The site on this target, a peptidyl-prolyl cis-trans isomerase from Bacillota, posed a mixed chemical problem. Aromatic and methionine side chains offered nonpolar surface to cover, glycine-rich loops exposed backbone groups that needed polar partners, and acidic and basic residues lay close together. A helical minibinder of 91 residues had to accommodate them all.

Target sequence: MKHPIAKIHTAKGVITVELYPEYAPNTVNSFLWAAREKMYEHRLIKRIVPGFVLQPSYCFFDDKRCDFMLEGEFAANGVENGLKFEKGVVAMAGDGAKEAHGCEFFITLSDEAGERLQGKYAAFGKVIGGYEEVERLEQVETQEVFPEGMGAAKVHQPLQDEYMEKVEVETFGADYPQPQIKYWCK

Starting binder: MDEEARRLFIELVEAEERGDDERVSEVIRKLLQHPDLKEVMEELVDAGSELAKKADAEEIKKFSEFEALSPFELVFYNARVLYKYGVLKER

In silico complex, binder last:
């Protein structure tokens, strides 16, 4: 079975990602569902941390359709996930415990980031093309701010707005169902 | 802040500190299904912003650099900071 391919379009490039359903089947289902539902259209990239992660989606608490949690497909939740966390891995963010978000993915920018995150987040893909766009985004100028709505958290916010414009997917004729939702947020 | 939500955030921080992942997951679920979740989260974040205005910015910056990976983790990070500085406590 051919792995699905996702093309993440930004204003200035395309990041091509290979997805691995065999390691995180429900997480892949959720990502593909989110792409089909256009959850990733014209999303402000709010956080880029050089040497750590690029977070191009920030849909949670912004679009109620993504306000749900999945069972975490990672070791900390008792699920073997054979996708090694290294530079250029695509994973779903979570609550820091046993659950993953349904739509909030990130991309690791170093092997060190991957080692820190291994077993605690659901890795489900790898960047296989357009890495020059990932590198461009990693190098955009950011400011260290306590922005409105972030409380006591300092973030590395791009000085010039950067957007994920859309995500296109190719499943090669395979069916990927809607995600199995653990629970909805209220 | 609602009193149940305040207790849940305190429980969250304390469970995280002792590494009790089962309890953390249970508390997070209760928080995410709390009827006034958005209001409570806004109050927590506002309290965090007020603390950041008064605190040594360099210490807070170092503390926050590696914690938040998601909107939920950002809220929970604020709970940890407020707990550490004595703002989030039993009344």
């Amino acid at each position: 079975m051919k792995h699905p391919i996702a093309k993440i379009h930004t204003a200035k490039g395309v990041i091509t990602v290979e997805l691995y359903p065999e390691y995180a089947p429900n997480t892949v289902n959720s990502f593909l569902w989110a792409a089909r539902e256009k959850m990733y259209e014209h999303r402000l990239i709010k956080r880029i941390v050089p040497g750590f992660v690029l977070q191009p989606s920030y849909c949670f608490f912004d679009d109620k359709r993504c306000d749900f949690m999945l069972e975490g497909e990672f070791a900390a939740n008792g699920v073997e996930n054979g996708l090694k966390f290294e530079k250029g891995v695509v994973a779903m963010a979570g609550d820091g415990a046993k659950e993953a978000h349904g739509c909030e993915f990130f991309i690791t920018l170093s092997d060190e980031a991957g080692e820190r995150l291994q077993g605690k987040y659901a890795a489900f893909g790898k960047v296989i093309g357009g890495y020059e766009e990932v590198e461009r985004l990693e190098q955009v100028e950011t400011q260290e701010v306590f922005p409105e709505g972030m409380g006591a958290a300092k973030v590395h916010q791009p000085l010039q707005d950067e957007y994920m414009e859309k995500v296109e997917v190719e499943t090669f004729g395979a069916d990927y169902p809607q995600p199995q939702i653990k629970y909805w947020c209220k | 802040m609602d009193e149940e939500a305040r207790r849940l955030f305190i429980e969250l921080v304390e469970a995280e500190e002792r590494g009790d992942d089962e309890r953390v997951s249970e508390v997070i679920r209760k928080l995410l299904q709390h009827p006034d979740l958005k209001e409570v989260m806004e109050e927590l974040v506002d309290a965090g912003s007020e603390l950041a205005k008064k605190a040594d910015a360099e210490e807070i910056k170092k503390f926050s650099e590696f914690e938040a990976l998601s909107p939920f983790e950002l809220v929970f990070y604020n709970a940890r900071v407020l707990y550490k500085y004595g703002v989030l406590k039993e009344r």

All structures and outcomes described here came from computation, and none was measured in the laboratory. Each step altered the binder in the best design so far and was compared with that design.

## Step 1: Gly48 and Asn78

The first step combined p.Gly48Met and p.Asn78Val. Gly48, in helix 3, only grazed the target's Gly151 and Ala152. Asn78, in helix 5, lay against Gly151 and hydrogen-bonded to the backbone of the target's Met150 and Ala152.

The predicted effect was negative, and the pair was discarded. Neither new residue kept a steady contact, the binder shifted, and helix 2 lost interactions with the target's Lys98 and Glu99. Valine cannot reproduce the amide's hydrogen bonds and methionine may have crowded the loop, but their effects were not separated here.

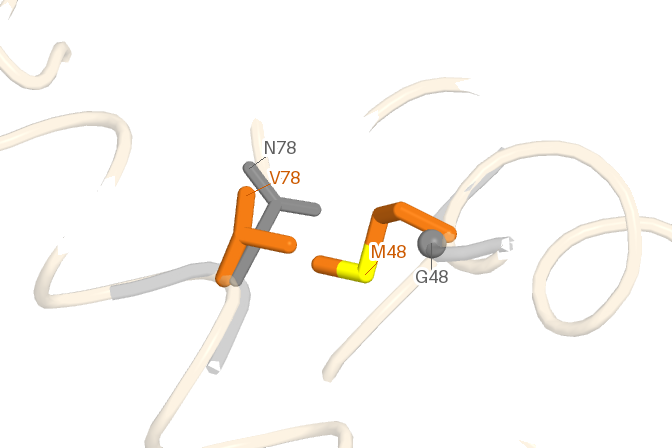
Close-up of p.Gly48Met and p.Asn78Val with the old binder laid onto the new pose, old side chains gray and new ones orange; target residues, blue in the close-ups, are too distant to be drawn here. Dashes in these pictures mark polar contacts in a single prediction; some don't hold up in repeat predictions, and the text doesn't count them.

## Step 2: Leu74

The replacement p.Leu74Tyr enlarged a helix 5 residue that rested on the target's Met150. Predicted binding was essentially unchanged, so leucine stayed. Tyrosine kept that contact, reached the target's Ala153 and Val155, and hydrogen-bonded to its Arg47. There appeared to be room for a ring, but no reward for it.

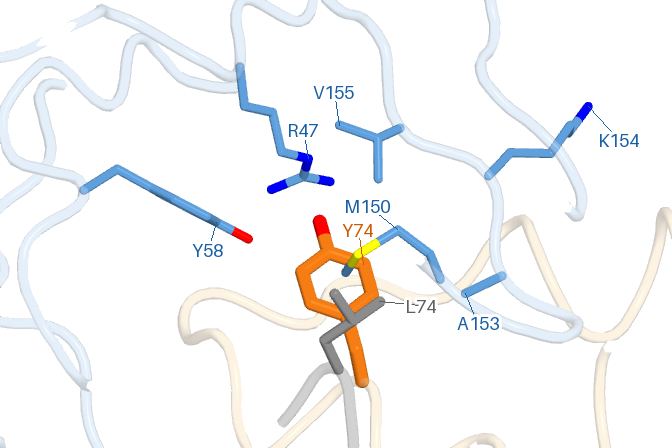
Close-up of p.Leu74Tyr with target residues Arg47, Met150, Ala153 and Val155.

## Step 3: Ile60

In helix 4, p.Ile60Leu moved the branch point of a side chain touching the target's Phe146. The variant performed about equally in silico and was not adopted. Leucine covered the same ring, suggesting that either nonpolar shape suited it.

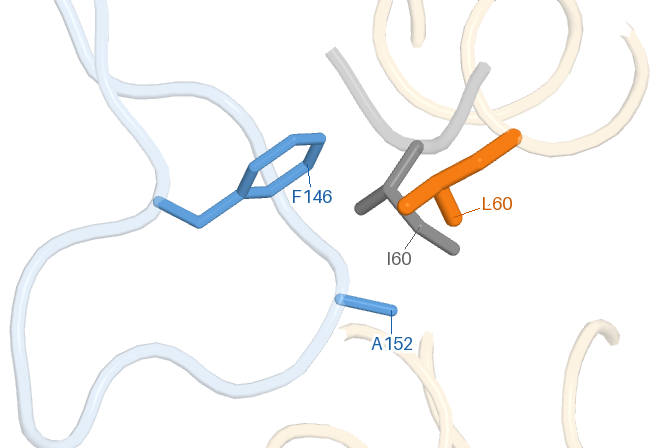
Close-up of p.Ile60Leu with target residues Phe146 and Ala152.

## Step 4: Asn78

On its own, p.Asn78Ala removed the amide that bonded to the target's Met150 and Ala152 backbone. This was predicted to destabilize the complex, and asparagine was retained. Alanine made no lasting contact, the binder moved, and helix 3 lost contacts with the target's Phe61 and Gly149. Since valine had also lost touch with this loop, the amide's hydrogen bonds probably helped fix the binder's position.

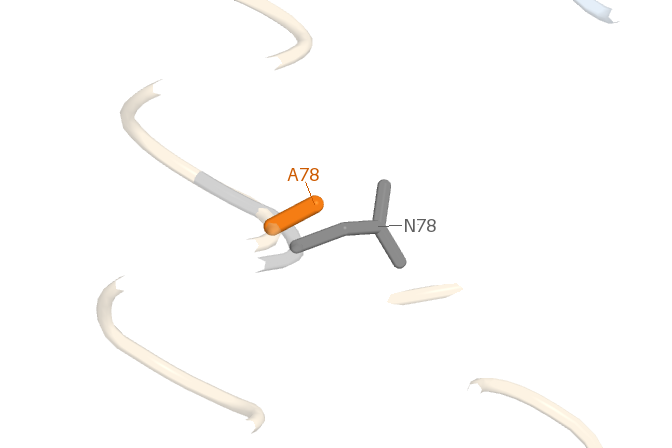
Close-up of p.Asn78Ala with the old binder laid onto the new pose and no target residue near enough to draw.

## Step 5: Leu74

With p.Leu74Ile, the leucine against the target's Met150 became its isomer. The predicted effect was neutral, and leucine remained. Isoleucine touched Met150 as leucine and tyrosine had, so covering the methionine seemed to require no particular shape.

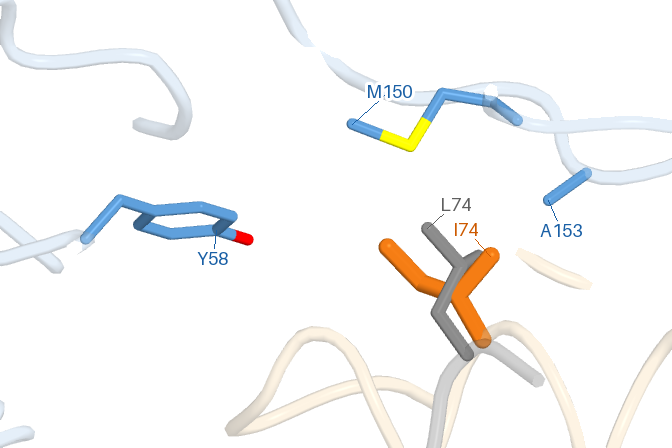
Close-up of p.Leu74Ile with target residues Tyr58, Met150 and Ala153.

## Step 6: Glu65

The loop residue Glu65 sat near the target's Glu144, a like charge, and p.Glu65Asp shortened it. The model showed no real difference, and the replacement was set aside. Aspartate stayed near Glu144, presumably leaving any repulsion in place.

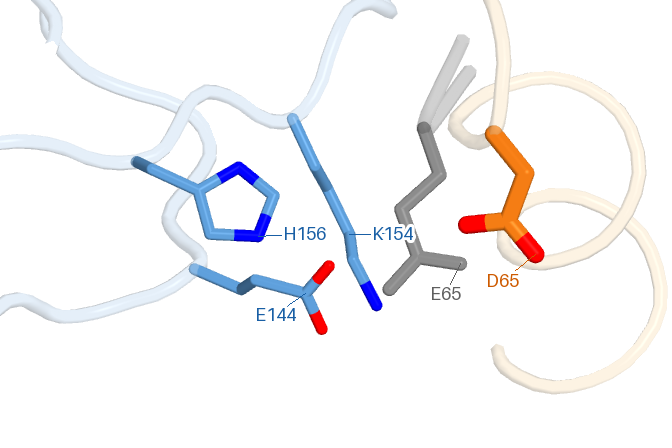
Close-up of p.Glu65Asp with target residues Glu144, Lys154 and His156.

## Step 7: Ser25

In helix 2, p.Ser25Arg replaced a small residue that touched the target's Lys98 and hydrogen-bonded to its Glu99. The variant was predicted to bind more weakly and was dropped.

Arginine formed salt bridges with the target's Glu71 and Glu99 and a hydrogen bond to its Asn77. However, it also approached the target's positive Lys182, and the salt bridge to Lys98 passed from the binder's Glu22 to its Asp21. Repulsion and rearrangement may have outweighed the gains.

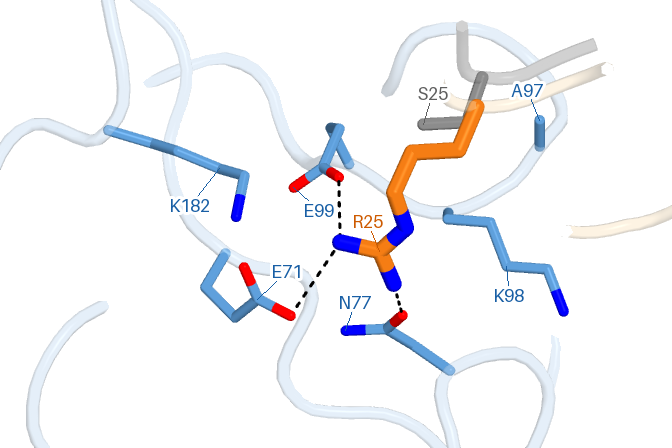
Close-up of p.Ser25Arg with target residues Glu71, Asn77, Lys98, Glu99 and Lys182.

## Step 8: Glu65

Next, p.Glu65Lys reversed the charge beside the target's Glu144. Predicted binding stayed about level, so glutamate was kept. Lysine found no steady partner. With aspartate also neutral, the nearby like charge probably cost little, perhaps because this position was exposed to water.

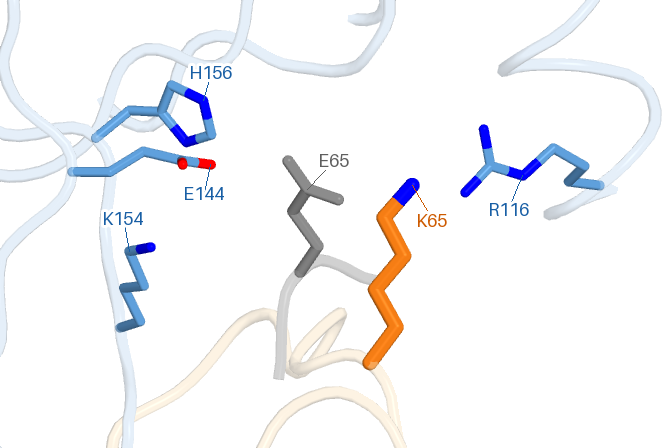
Close-up of p.Glu65Lys with target residues Arg116, Glu144, Lys154 and His156.

## Step 9: Ile28 and Ile60

This step paired p.Ile28Arg with p.Ile60Val. Ile28, in helix 2, lay against the target's Asp95, and Ile60 against its Phe146. The pair underperformed in silico and was not carried forward.

Arg28 hydrogen-bonded to the backbone of Asp95 without forming a salt bridge. Val60 kept Phe146 and added a backbone hydrogen bond to the target's Lys154. Elsewhere, the binder's Ser25 lost its partners and its Leu32 left the target's Met69. Helix 2 appeared disturbed, though this step alone could not assign the cause.

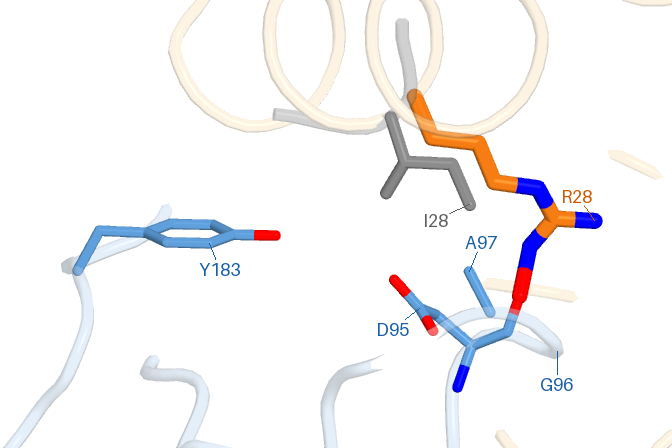
Close-up of p.Ile28Arg with target residues Asp95, Gly96, Ala97 and Tyr183.

## Step 10: Glu22

The replacement p.Glu22Asp shortened a helix 2 residue that touched the target's Lys98 and formed a salt bridge with it. The predicted effect was positive, making this the best design so far.

Aspartate preserved the bridge. The binder's Asp21 settled against the target's Ala97 and Lys98, and Ser25 switched its hydrogen bond from Glu99 to the target's Asp95. The shorter acid may have seated helix 2 better, even though helix 5 and the preceding loop gave up contacts with the target's Gly94.

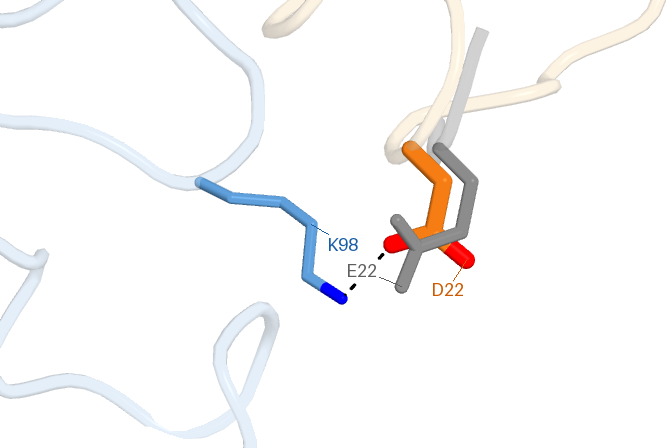
Close-up of p.Glu22Asp with target residue Lys98.

## Step 11: Ser25

Ser25 now hydrogen-bonded to the target's Asp95 and Lys98 backbone and touched its Glu99; p.Ser25Ala removed the hydroxyl. Weaker binding was predicted, so serine stayed. Alanine merely rested on Lys98, while the binder's Asp21 and Asp22 lost packing against that loop. Taken with the arginine result, this suggested that the position suited a side chain both small and polar.

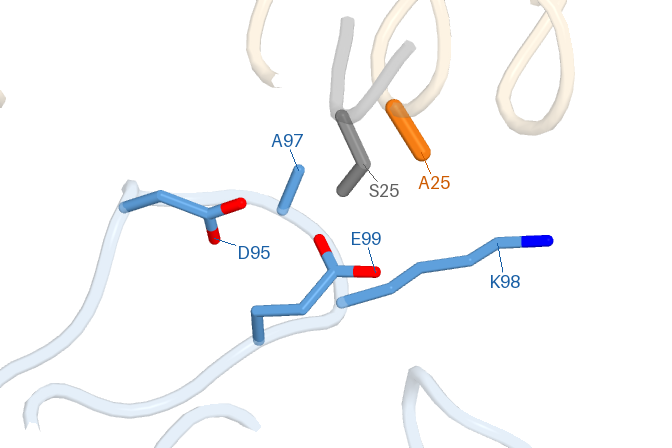
Close-up of p.Ser25Ala with target residues Asp95, Ala97, Lys98 and Glu99.

## Step 12: Lys61

In helix 4, p.Lys61Asp reversed the charge of a residue with no steady target contact. It was predicted to destabilize the complex and was discarded. Aspartate gained a salt bridge with the target's Lys154, but helix 2 lost contacts with the target's Asp95, Ala97 and Lys98. An acid may have been unwelcome near the target's Glu144, although the local contacts did not explain the distant losses.

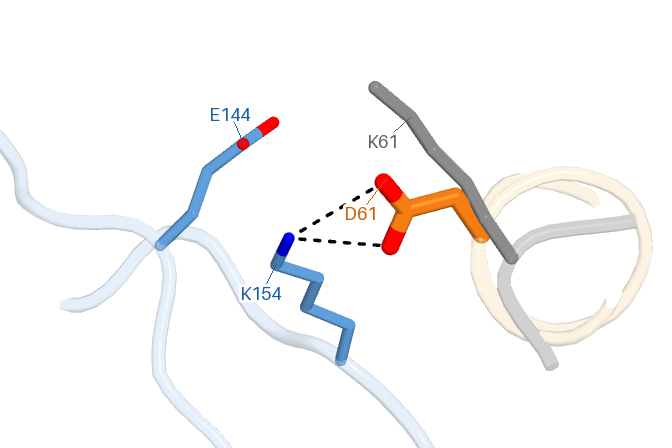
Close-up of p.Lys61Asp with target residues Glu144 and Lys154.

## Step 13: Ile28

Here p.Ile28Arg was made alone, replacing the isoleucine against the target's Asp95. The predicted effect was strongly negative, and isoleucine was retained. Arginine still touched Asp95 but again bonded to its backbone, with no salt bridge. A partly buried, unpaired charge could have been costly, though the contacts did not account for so large a loss. This replacement may therefore also have driven the decline in step 9.

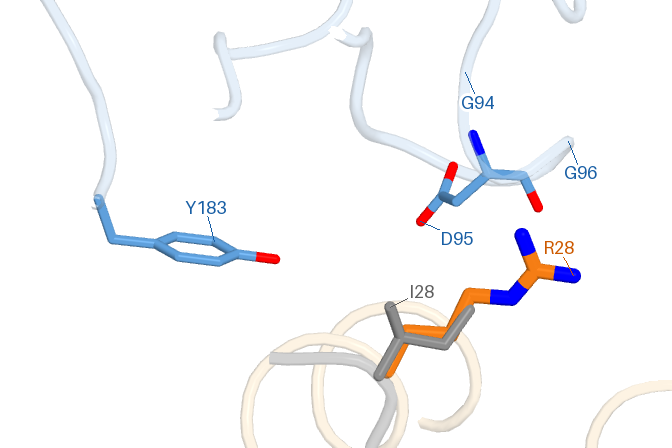
Close-up of p.Ile28Arg with target residues Gly94, Asp95, Gly96 and Tyr183.

## Step 14: Arg29

Another charge reversal, p.Arg29Glu, changed a helix 2 residue lying on the target's Tyr183. The variant was predicted to bind more tightly and became the best design so far.

Glutamate formed a salt bridge with the target's Lys182, despite the nearby like charge of its Glu99. The binder's Leu32 gained contact with Glu99, and its Leu37 touched the target's Cys185 and made a backbone hydrogen bond with Lys186. Asp21 and Asp22 lost packing at the other end of the patch. Pairing with Lys182 plausibly drew the binder toward the target's C-terminal segment.

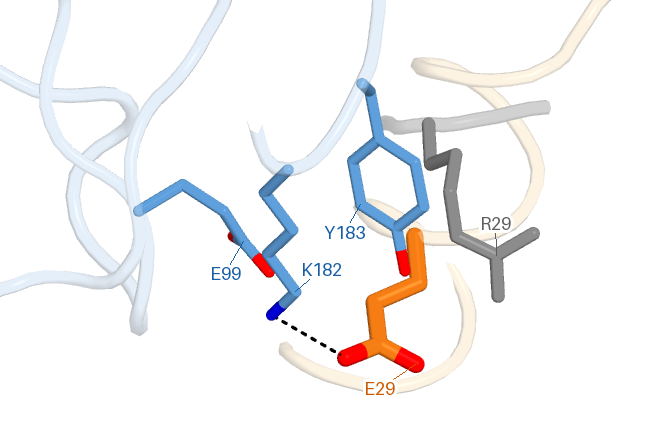
Close-up of p.Arg29Glu with target residues Glu99, Lys182 and Tyr183.

## Step 15: Ala68 and Leu69

The replacements p.Ala68Pro and p.Leu69Phe altered the loop before helix 5. The backbone of Ala68 hydrogen-bonded to the target's Arg47. Leu69 nestled among the target's Phe52, Val53, Phe106, Leu117 and Tyr121, with its backbone bonded to Gln55.

Together they underperformed in silico and were dropped. Proline took over part of that nonpolar pocket but lost the bond to Arg47. Phenylalanine kept the Gln55 bond yet lay against Arg47, outside the pocket. A stiffer backbone, a bulkier side chain or both could have spoiled the fit.

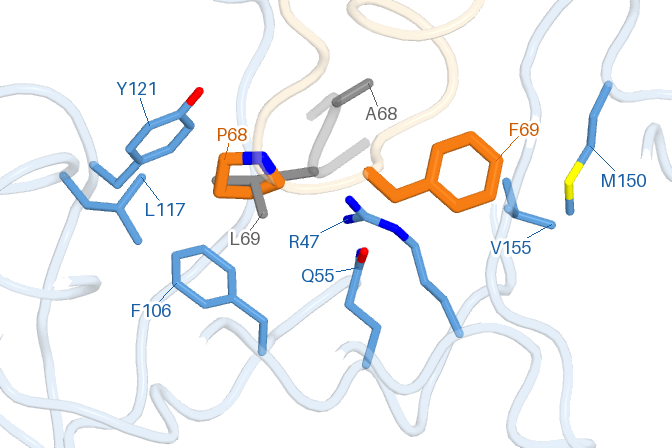
Close-up of p.Ala68Pro and p.Leu69Phe with target residues Arg47, Gln55, Phe106, Leu117 and Tyr121.

## Step 16: Lys38 and Phe72

This step joined p.Lys38Arg and p.Phe72Leu. Lys38, in helix 3, touched the target's Phe61 and shared a backbone hydrogen bond with its Lys186. Phe72, in helix 5, sat among the target's Phe60, Met69, Asp95 and His101.

The pair was predicted to stabilize the complex, and both entered the best design so far. Arginine kept the old contacts and added a hydrogen bond to the Phe61 backbone, while leucine reached the same neighbours as phenylalanine with less bulk. The gain may have come from that bond, an easier fit, or both.

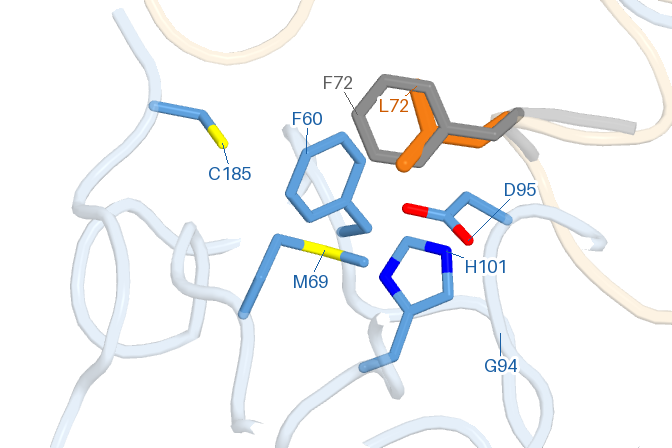
Close-up of p.Phe72Leu with target residues Phe60, Met69, Asp95 and His101.

## Step 17: Glu73

In helix 5, p.Glu73Arg replaced an acid that lay against the target's Gly94, Asp95 and Tyr121 and hydrogen-bonded to Tyr121 and the Gly96 backbone. Much weaker binding was predicted, and glutamate stayed.

Arginine contacted only Asp95, through packing and a backbone hydrogen bond. The binder's Ile28 lost Asp95, and the Glu29 salt bridge with the target's Lys182 broke. The site probably needed a hydrogen-bond acceptor, a role that a carboxylate fills and arginine's side chain cannot.

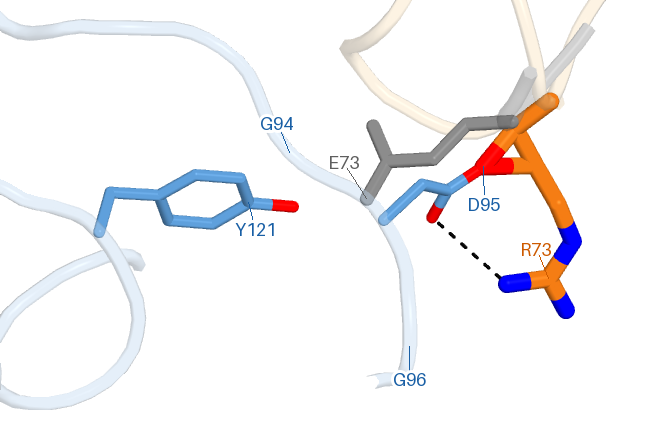
Close-up of p.Glu73Arg with target residues Gly94, Asp95, Gly96 and Tyr121.

## The final design and the target's preferences

The best design overall came from step 16 and carried p.Glu22Asp, p.Arg29Glu, p.Lys38Arg and p.Phe72Leu. It far outperformed the starting binder in silico, with a confidently predicted interface.

Final binder: MDEEARRLFIELVEAEERGDDDRVSEVIEKLLQHPDLREVMEELVDAGSELAKKADAEEIKKFSEFEALSPLELVFYNARVLYKYGVLKER

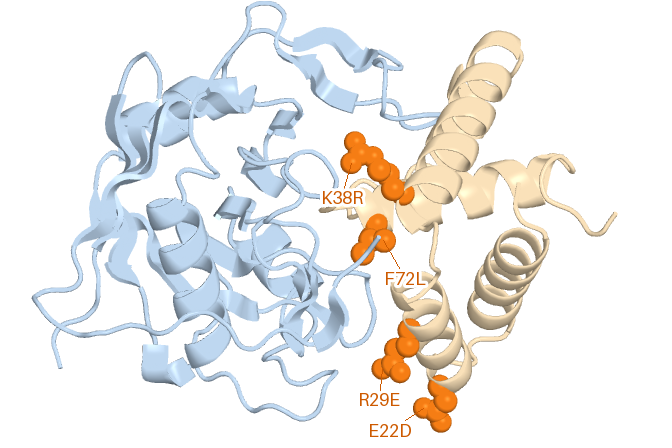
The whole final complex, with the target pale blue, the binder pale orange and the side chains that differ from the start as orange spheres.

The predictions favored a binder anchored by polar groups matched to the target's loops: Glu73 for the Gly96 backbone and Tyr121, and Asn78 for the Met150 and Ala152 backbone. In helix 2 they favored a small hydroxyl at 25, isoleucine over arginine at 28, and an acid at 29 facing the target's Lys182. Aspartate at 22 helped when introduced, although it had no steady contact in the final model. Arg38 and Leu72, beside the target's Phe61 and Phe60, were supported only as a pair, as was keeping Ala68 and Leu69.

Nonpolar packing completed the modelled interface, including Leu32 on the target's Met69 and Tyr183, Ile60 on Phe146, and Leu74 on Met150. Binder position 60 tolerated leucine, 74 tolerated isoleucine or tyrosine, and 65 accepted either charge. The predictions argued most strongly against arginine at 28 or 73. They also disfavored arginine at 25, removing the polar group at 25 or 78, and aspartate at 61, where lysine ultimately paired with the target's Glu144. New salt bridges were not favored when they came with lost contacts along helix 2 and little gain elsewhere.